Antibody Fv variants against Pseudomonas aeruginosa ExsC

The target, the transcriptional anti-antiactivator ExsC: MDLTSKVNRLLAEFAGRIGLPSLSLDEEGMASLLFDEQVGVTLLLLAERERLLLEADVAGIDVLGEGIFRQLASFNRHWHRFDLHFGFDELTGKVQLYAQILAAQLTLECFEATLANLLDHAEFWQRLLPCDSDREAVAAVGMRV

The starting Fv: VH: QVQLQESGPGLVKPSETLSLTCTVSGFSRIAYDSHWVRQAPGKGLEWLGVIYGIGKTYYNTPFTSRLTISVDTSKNQFSLKLSSVTAADTAVYYCARGGSFYIRHWGQGTLVTVSS VL: EIVLTQSPDFQSVTPKEKVTITCRASQSNIYPVHWYQQKPDQSPKLLIKHASDSLSGIPSRFSGSGSGTDFTLTINSLEAEDAATYYCQQNYFGIFTFGQGTKLEIK

The two are predicted to dock like this:
């Protein structure tokens, strides 16, 4: 079974657990979800790296002050505590929080635990950082959960 | 809702290993980290450690050499082992579920007495 | 390692009074504290998350505030059922710490 099929089977199981009719990767290897009308998460299969990337939108970069960047860097210094790290996408102007799962470790339990961890931190950081309306627009294209 | 139930012996002899199991029922997409917290009689809450999801563990510093937290996903259980116990380890032991910041769900607690 | 120190350790209170409990962290941390209530012979229960965020099913008389090193739990009109021990808790990159507790009793 190729990796895309394995991931889509896992996502179908997850969808059933949370009451969605379906969930699968699109032709670009992506799926988008919006949790509690607040946290947008994009799933991206990096097939050549044999891993699933989970990306949570946290803030727009345009509203961040100098002290905030130091806090993000300090969090990244400790990335190993939660297996999460920050980055930003210059094309969209989004500050995002990232998790990844190796394909060899990809089970429903690992996915759910990783996603829960990502959501928990994304919600915390959204409340700490200034809100960005463009974050809401990007998240609105995903499946609502 | 997530429900948690501790099980294990209520009496352990000094120098032996305290072993407890927590059985988890129900589902929460936001409360996947499994914690152990204890409370000595008449005292406050003391955090022992956590296992994140199915893998990484972090232990409170005094317990790093004696404590093991593990998970058995096939049984929906996680466990505590505390080696080389003394009377100071007498406490009510709570299993708990939460995230990285706080605990949402607590077991009812089980008293473990360390006595000769 | 962060130490959380609550004040007071104990307070005897009258119904309908406003009660304030404080929690001081030994060093500044970006992570706020959370508050738990533990009634006699019961498990703890989360009251306030992220210093000030309310939770479904928790009476509105409970509120929290603070940042940095100083945090406060307020009960705006105490009821008899609020007699309990209250704990603050904070994480520091995955390591949890509890305050020593504040016991409230009804006069």
């Amino acid at each position: 079974m190729d990796l895309t099929s394995k991931v889509n089977r896992l996502l179908a199981e997850f969808a059933g657990r949370i009451g969605l009719p379906s969930l699968s990767l699109d032709e670009e290897g992506m799926a988008s979800l919006l949790f509690d009308e607040q946290v947008g998460v994009t799933l991206l299969l990096l097939a050549e790296r044999e891993r699933l990337l989970l990306e949570a939108d946290v803030a727009g970069i345009d509203v961040l002050g100098e002290g905030i960047f130091r806090q993000l860097a300090s969090f990244n210094r400790h990335w190993h505590r939660f297996d999460l790290h920050f980055g930003f996408d210059e094309l969209t102007g989004k500050v995002q929080l990232y998790a990844q799962i190796l394909a060899a470790q990809l089970t429903l339990e690992c996915f759910e635990a990783t996603l829960a961890n990502l959501l928990d931190h994304a919600e915390f950081w959204q409340r700490l950082l200034p809100c960005d309306s463009d974050r809401e627009a990007v998240a609105a294209v995903g499946m609502r959960v | 809702q997530v429900q948690l139930q501790e099980s294990g012996p209520g009496l352990v002899k000094p120098s032996e290993t305290l072993s407890l199991t927590c059985t988890v029922s129900g589902f929460s997409r936001i409360a996947y980290d499994s914690h152990w917290v204890r409370q000595a009689p008449g005292k406050g809450l003391e955090w022992l450690g956590v296992i994140y999801g199915i893998g990484k563990t972090y232990y409170n510093t005094p317990f790093t050499s004696r404590l093991t937290i593990s998970v058995d996903t096939s049984k929906n259980q996680f466990s505590l082992k505390l080696s080389s116990v003394t009377a100071a380890d007498t406490a009510v032991y709570y299993c708990a579920r939460g995230g990285s910041f706080y605990i949402r769900h607590w077991g009812q607690g089980t008293l473990v007495t360390v006595s000769s | 390692e962060i130490v959380l120190t609550q004040s007071p350790d104990f307070q005897s209170v009258t119904p309908k009074e406003k009660v304030t409990i404080t929690c001081r962290a030994s060093q500044s941390n970006i992570y706020p504290v959370h508050w738990y209530q533990q009634k006699p012979d019961q498990s703890p229960k989360l009251l306030i998350k992220h210093a000030s965020d309310s939770l479904s099913g928790i009476p509105s008389r409970f509120s929290g505030s603070g940042s940095g090193t100083d945090f406060t739990l307020t009960i705006n009109s105490l009821e008899a059922e609020d007699a309990a021990t209250y704990y603050c808790q904070q994480n520091y990159f995955g390591i949890f710490t509890f305050g020593q507790g504040t016991k409230l009793e009804i006069k």

The site is mostly helical. Aromatic residues, including Phe75, Phe82, Phe124 and Trp125, lie among polar and charged ones such as Arg81, Glu112, Asn117, His121 and the loop residue Asp83. Target residues have no prefix, while binder residues carry H: or L: for the heavy or light chain, each numbered sequentially.

All structures and binding effects are computed, and none has been checked by experiment. Each design is made from the template, the best design so far, and compared with it.

The first design changes L:Pro32, which rests against Phe124 from CDR-L1, to Ile. Predicted affinity decreases, and the starting Fv remains the template. The isoleucine only grazes Phe124 and Leu128, suggesting that proline's compact ring fits better here or holds the loop in a useful shape.

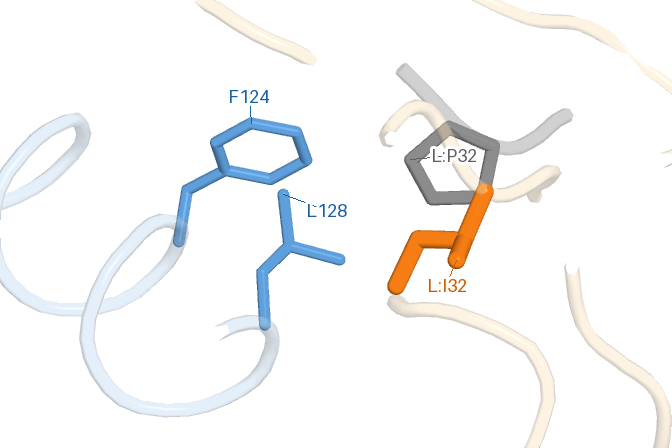
L:Pro32 to Ile near Phe124 and Leu128, with the old side chain gray, the new one orange and target residues blue. Only one of the repeated predictions is pictured each time, with dashes for its possible hydrogen bonds; the text goes by what most predictions agree on, which may be fewer bonds.

In CDR-L3, L:Asn91 to Asp is paired with L:Phe93 to Tyr. The asparagine hardly reaches Phe82, while the phenylalanine lies against Phe75, His78 and Arg81. The modelled interaction is about as strong as before, and neither mutation is kept. The aspartate stays marginal; the tyrosine trades Phe75 for Phe82 and retains a backbone hydrogen bond to Arg81, apparently an even exchange.

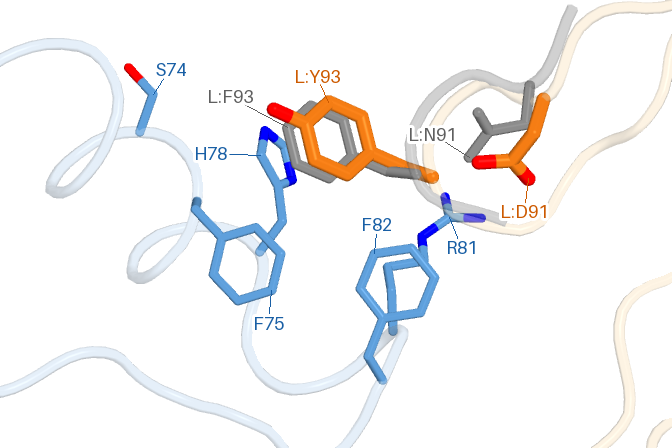
L:Asn91 to Asp and L:Phe93 to Tyr, with Phe75, His78, Arg81 and Phe82.

L:Tyr31 to Phe removes the hydroxyl from a CDR-L1 ring that contacts Phe124. Predicted affinity is essentially unchanged, so the template keeps tyrosine. Phenylalanine makes the same contact, which implies that the hydroxyl contributes little.

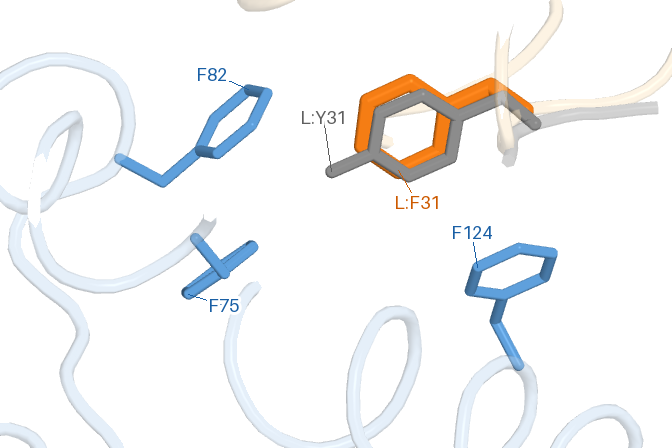
L:Tyr31 to Phe, with Phe75, Phe82 and Phe124.

H:Gly99 to Asn adds a side chain where CDR-H3 skims Asp120. The modelled interaction gets stronger, and this design becomes the template. The contacts do not explain why: asparagine also only skims Asp120, and H:Phe27 and H:Arg29 lose packing. Replacing the flexible glycine may steady the loop.

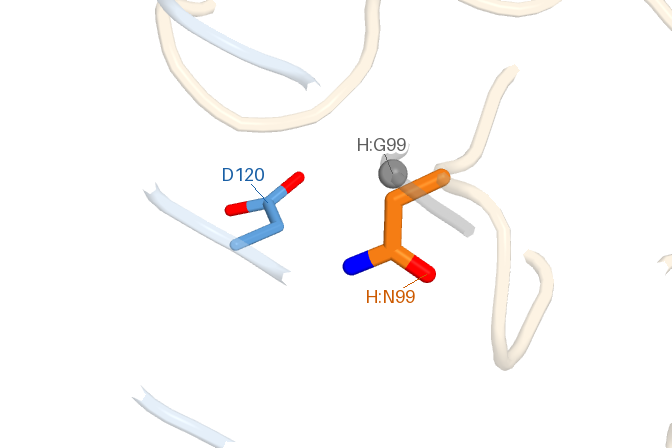
H:Gly99 to Asn beside Asp120.

The next design combines H:Ile54 to Arg, in CDR-H2, with L:Tyr31 to Phe. The old residues touch Cys110 and Phe124, respectively. Predicted affinity increases, and both mutations are carried forward. The arginine lies along Phe82 and Asp83, forms a salt bridge with Asp83 and hydrogen bonds to the backbone of Arg81 and Phe82. L:Phe31 now meets Phe75 and Phe82 as well as Phe124. Since the light-chain mutation was neutral alone, the gain probably comes from the arginine, whose long, positive side chain suits the acidic loop residue.

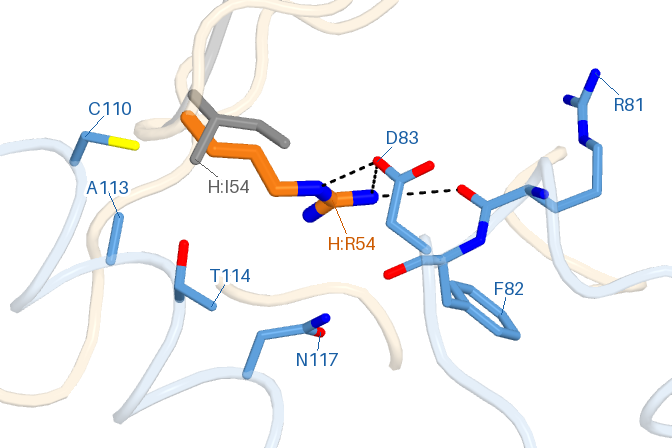
H:Ile54 to Arg, with Arg81, Phe82, Asp83 and Cys110 among the residues shown.

H:Gly53, in slight contact with Ala113 from CDR-H2, is changed to Ser. This weakens the modelled interaction, and glycine stays. Serine gains no better hold on Ala113, while H:Arg54 loses its packing against Phe82 and H:Tyr32 shifts from Glu112 toward Asn117 and Asp120. The polar side chain may unsettle its neighbours without finding a partner of its own.

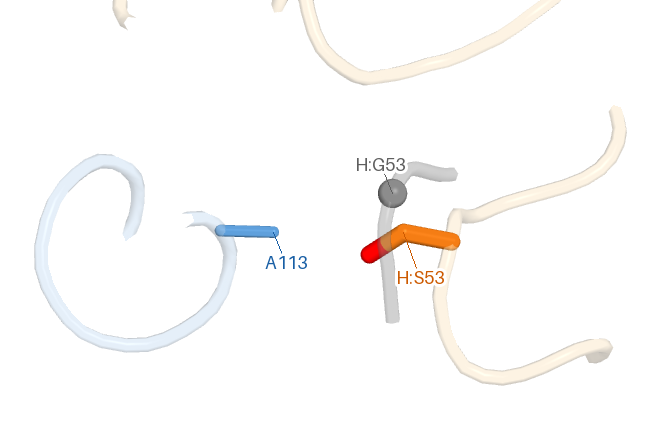
H:Gly53 to Ser beside Ala113.

L:Tyr92 to Ser shrinks a CDR-L3 residue that just brushes His78. Predicted affinity decreases, and the mutation is dropped. Serine has no consistent target contact, and both L:Phe93 and H:Arg54 lose hydrogen bonds to Arg81. The tyrosine ring plausibly supports the loops that do the binding.

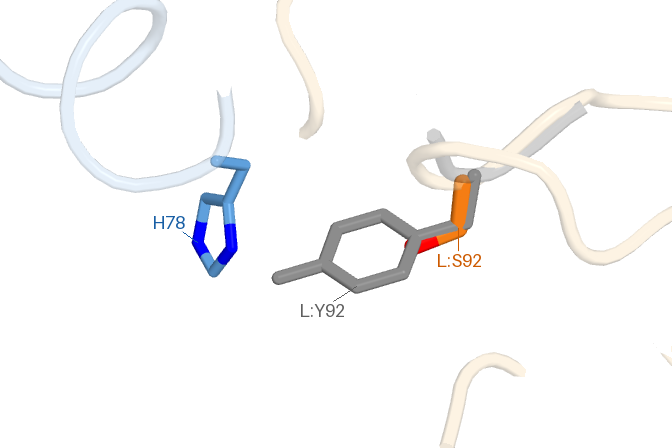
L:Tyr92 to Ser near His78.

H:Arg54 to Leu comes together with L:Ile95 to Tyr. The arginine engages Arg81, Phe82 and Asp83, and the CDR-L3 isoleucine sits against Arg81. The modelled interaction gets much weaker, so the template stands. Tyrosine still touches Arg81, but leucine turns to Cys110 and Ala113, and H:Tyr32 loses its packing on that helix. Losing the salt bridge and backbone hydrogen bonds is a likely cause, though the tyrosine may share the blame.

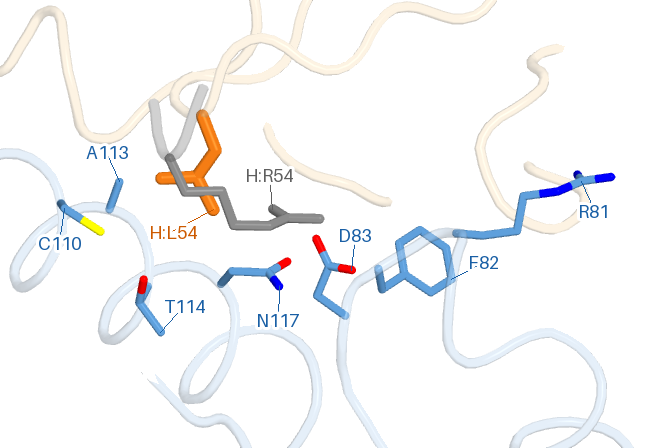
H:Arg54 to Leu, with Arg81, Phe82, Asp83, Cys110 and Ala113.

In CDR-L2, L:Asp53 to Gln replaces a residue that forms a salt bridge with Arg127. Predicted affinity increases slightly, and the mutation joins the template. Glutamine packs against Arg127 instead. Contact from a longer, neutral side chain seems to make up for the charge pair, perhaps because it costs less to remove from water.

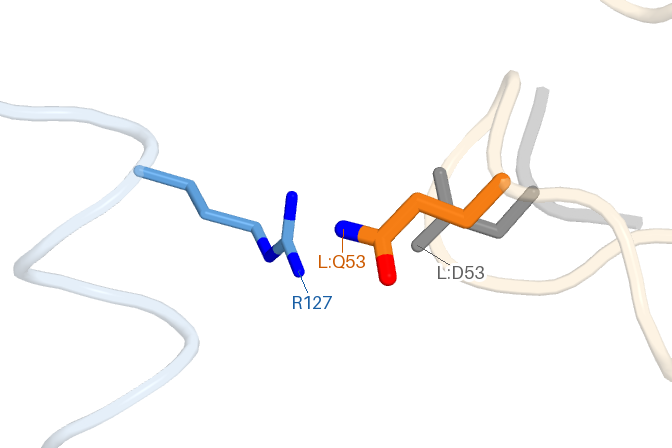
L:Asp53 to Gln beside Arg127.

Another design takes L:His50 to Leu and L:Asn91 to Tyr. The CDR-L2 histidine contacts Phe124, and the asparagine lies at the edge of Phe82. Predicted affinity holds roughly level, and neither is adopted. Leucine keeps the Phe124 contact, while tyrosine packs against Phe82 and His121 and hydrogen bonds to the latter. Lost packing by H:Ser100 on Phe82 and H:Tyr58 on Arg81 may offset these additions.

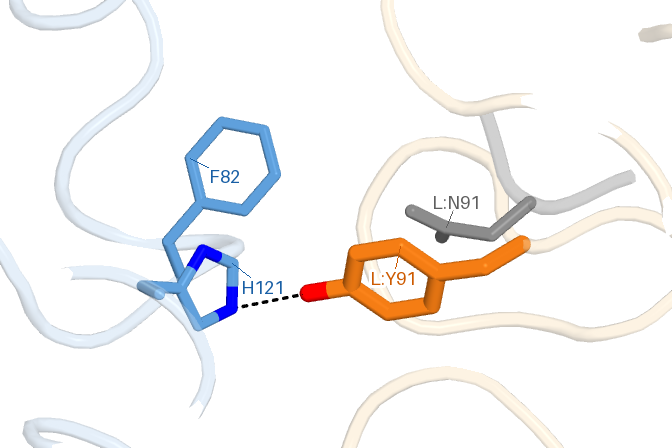
L:Asn91 to Tyr, with Phe82 and His121.

L:Asn29 to Gly removes a CDR-L1 side chain that has no lasting contact with ExsC. The modelled interaction gets weaker, and asparagine is retained. Glycine makes no steady contact either, although H:Tyr32 loses its packing elsewhere. Nothing local accounts for the result; a more flexible loop is one possibility.

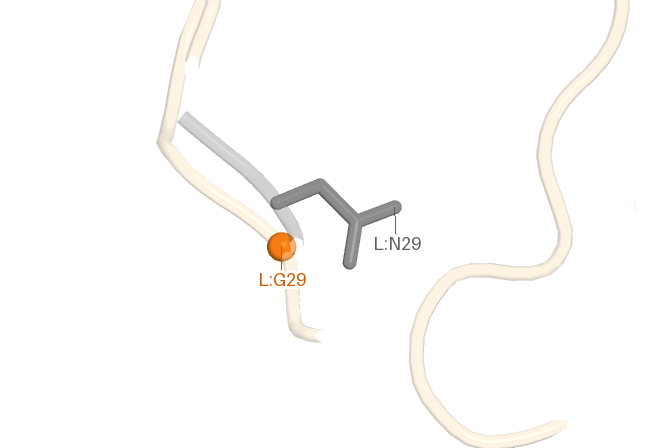
L:Asn29 to Gly, with no target residue near enough to draw.

H:Phe101 to Ser is tried with L:Ile30 to Phe. The CDR-H3 phenylalanine lies across Asp120, His121 and Phe124, and the CDR-L1 isoleucine meets Gln71 and Trp125. Predicted affinity decreases sharply, and both mutations are discarded. The Fv cannot be placed reliably, so its new contacts are unknown. Removing the heavy-chain ring could leave a gap, and the added light-chain ring could crowd its site, but the two effects cannot be separated.

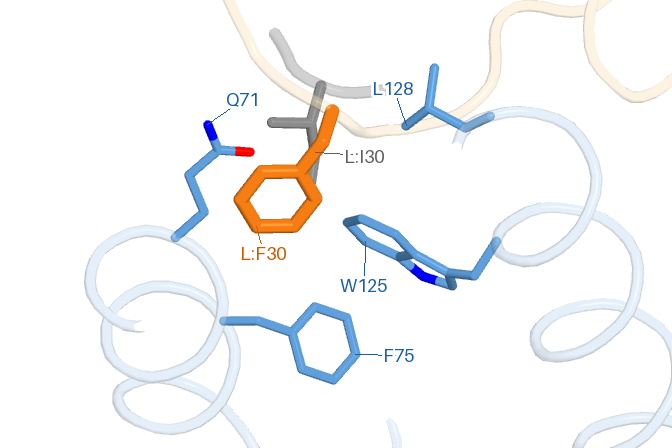
L:Ile30 to Phe, with Gln71, Phe75, Trp125 and Leu128.

H:Gly53 to Ala puts a methyl group at the position that lightly touches Ala113. The modelled interaction changes little, and the template is unaltered. Alanine packs against Ala113, as does H:Ala31, but H:Tyr32 gives up Glu112, Ala113 and Ala116. A small side chain apparently fits, so serine's earlier cost may reflect its hydroxyl.

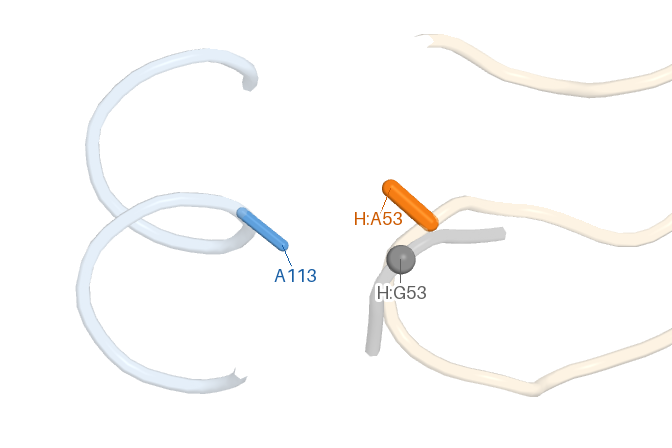
H:Gly53 to Ala beside Ala113.

Within CDR-H3, H:Asn99 to Gln accompanies H:Ser100 to Leu. The asparagine grazes Asp120, while the serine touches Phe82 and hydrogen bonds to Asn117 and His121. There is a large decrease in predicted affinity, and neither mutation is kept. The binding arrangement is too uncertain to assign contacts. Leucine is bulkier than serine and lacks its hydroxyl, a plausible cause, although glutamine may also disturb the loop.

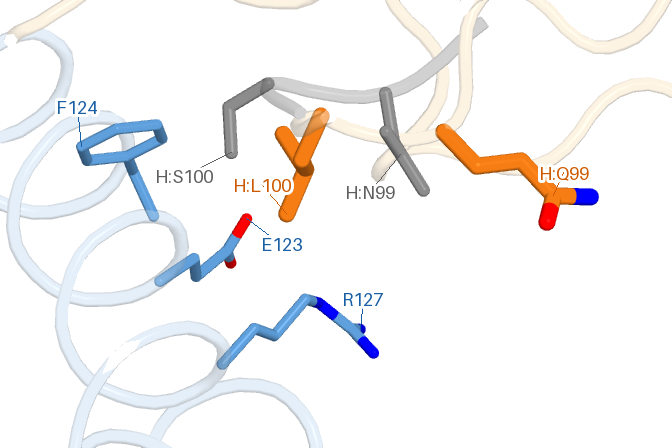
H:Asn99 to Gln and H:Ser100 to Leu, with the old binder overlaid on the new pose near Glu123, Phe124 and Arg127.

H:Tyr52 to Leu replaces a CDR-H2 ring on the fringe of Arg81 and Phe82. The modelled interaction gets slightly weaker, and tyrosine stays. Leucine has no stable contact, and H:Ser100, L:His50 and L:Phe93 each lose packing against a target phenylalanine. The ring may help seat the surrounding interface.

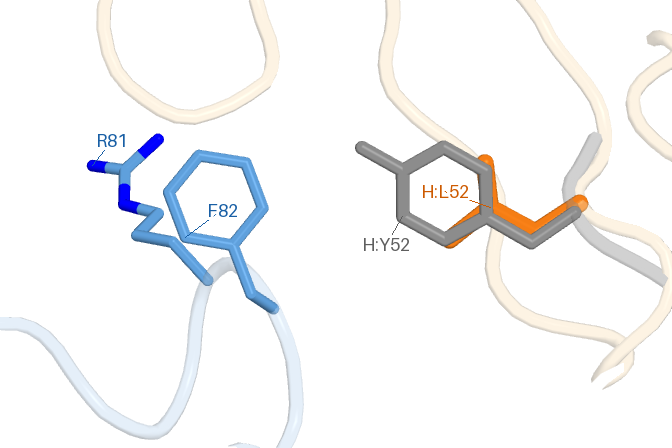
H:Tyr52 to Leu, with Arg81 and Phe82.

The best design overall carries H:Ile54 to Arg, H:Gly99 to Asn, L:Tyr31 to Phe and L:Asp53 to Gln. Its predicted affinity is far higher than that of the starting Fv, and its interface is modelled with confidence.

Its sequence: VH: QVQLQESGPGLVKPSETLSLTCTVSGFSRIAYDSHWVRQAPGKGLEWLGVIYGRGKTYYNTPFTSRLTISVDTSKNQFSLKLSSVTAADTAVYYCARGNSFYIRHWGQGTLVTVSS VL: EIVLTQSPDFQSVTPKEKVTITCRASQSNIFPVHWYQQKPDQSPKLLIKHASQSLSGIPSRFSGSGSGTDFTLTINSLEAEDAATYYCQQNYFGIFTFGQGTKLEIK

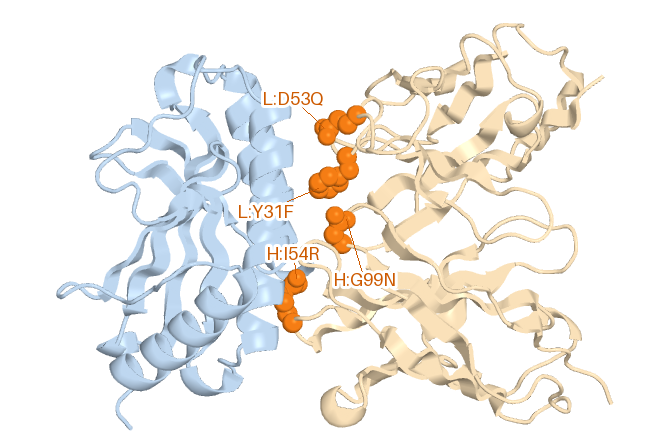
The whole final complex, with ExsC pale blue, the Fv pale orange and side chains that differ from the start as orange spheres.

Against ExsC, the predictions favor a binder that covers the aromatic patch with rings and meets its polar border with hydrogen bond donors and positive charge. H:Phe101, L:Phe31 and L:Phe93 together cover Phe75, Phe82 and Phe124, helped by L:Pro32, while L:Ile30 reaches Trp125. H:Arg54 and H:Lys56 pair with Asp83 and, along with H:Tyr58, bond to the nearby backbone. The small, polar H:Ser100 serves Asn117 and His121, and H:Tyr32 lies along Glu112, Ala113 and Ala116. Asparagine is preferred to glycine at H:99, and glutamine narrowly to aspartate at L:53.

The predictions argue against isoleucine at L:32, serine at H:53, and trimming L:Asn29, L:Tyr92 or, more mildly, H:Tyr52, even though those three scarcely meet the target. The largest predicted losses come from paired mutations that remove H:Arg54, H:Ser100 or H:Phe101, so these residues are safest left in place, although their individual shares remain unresolved.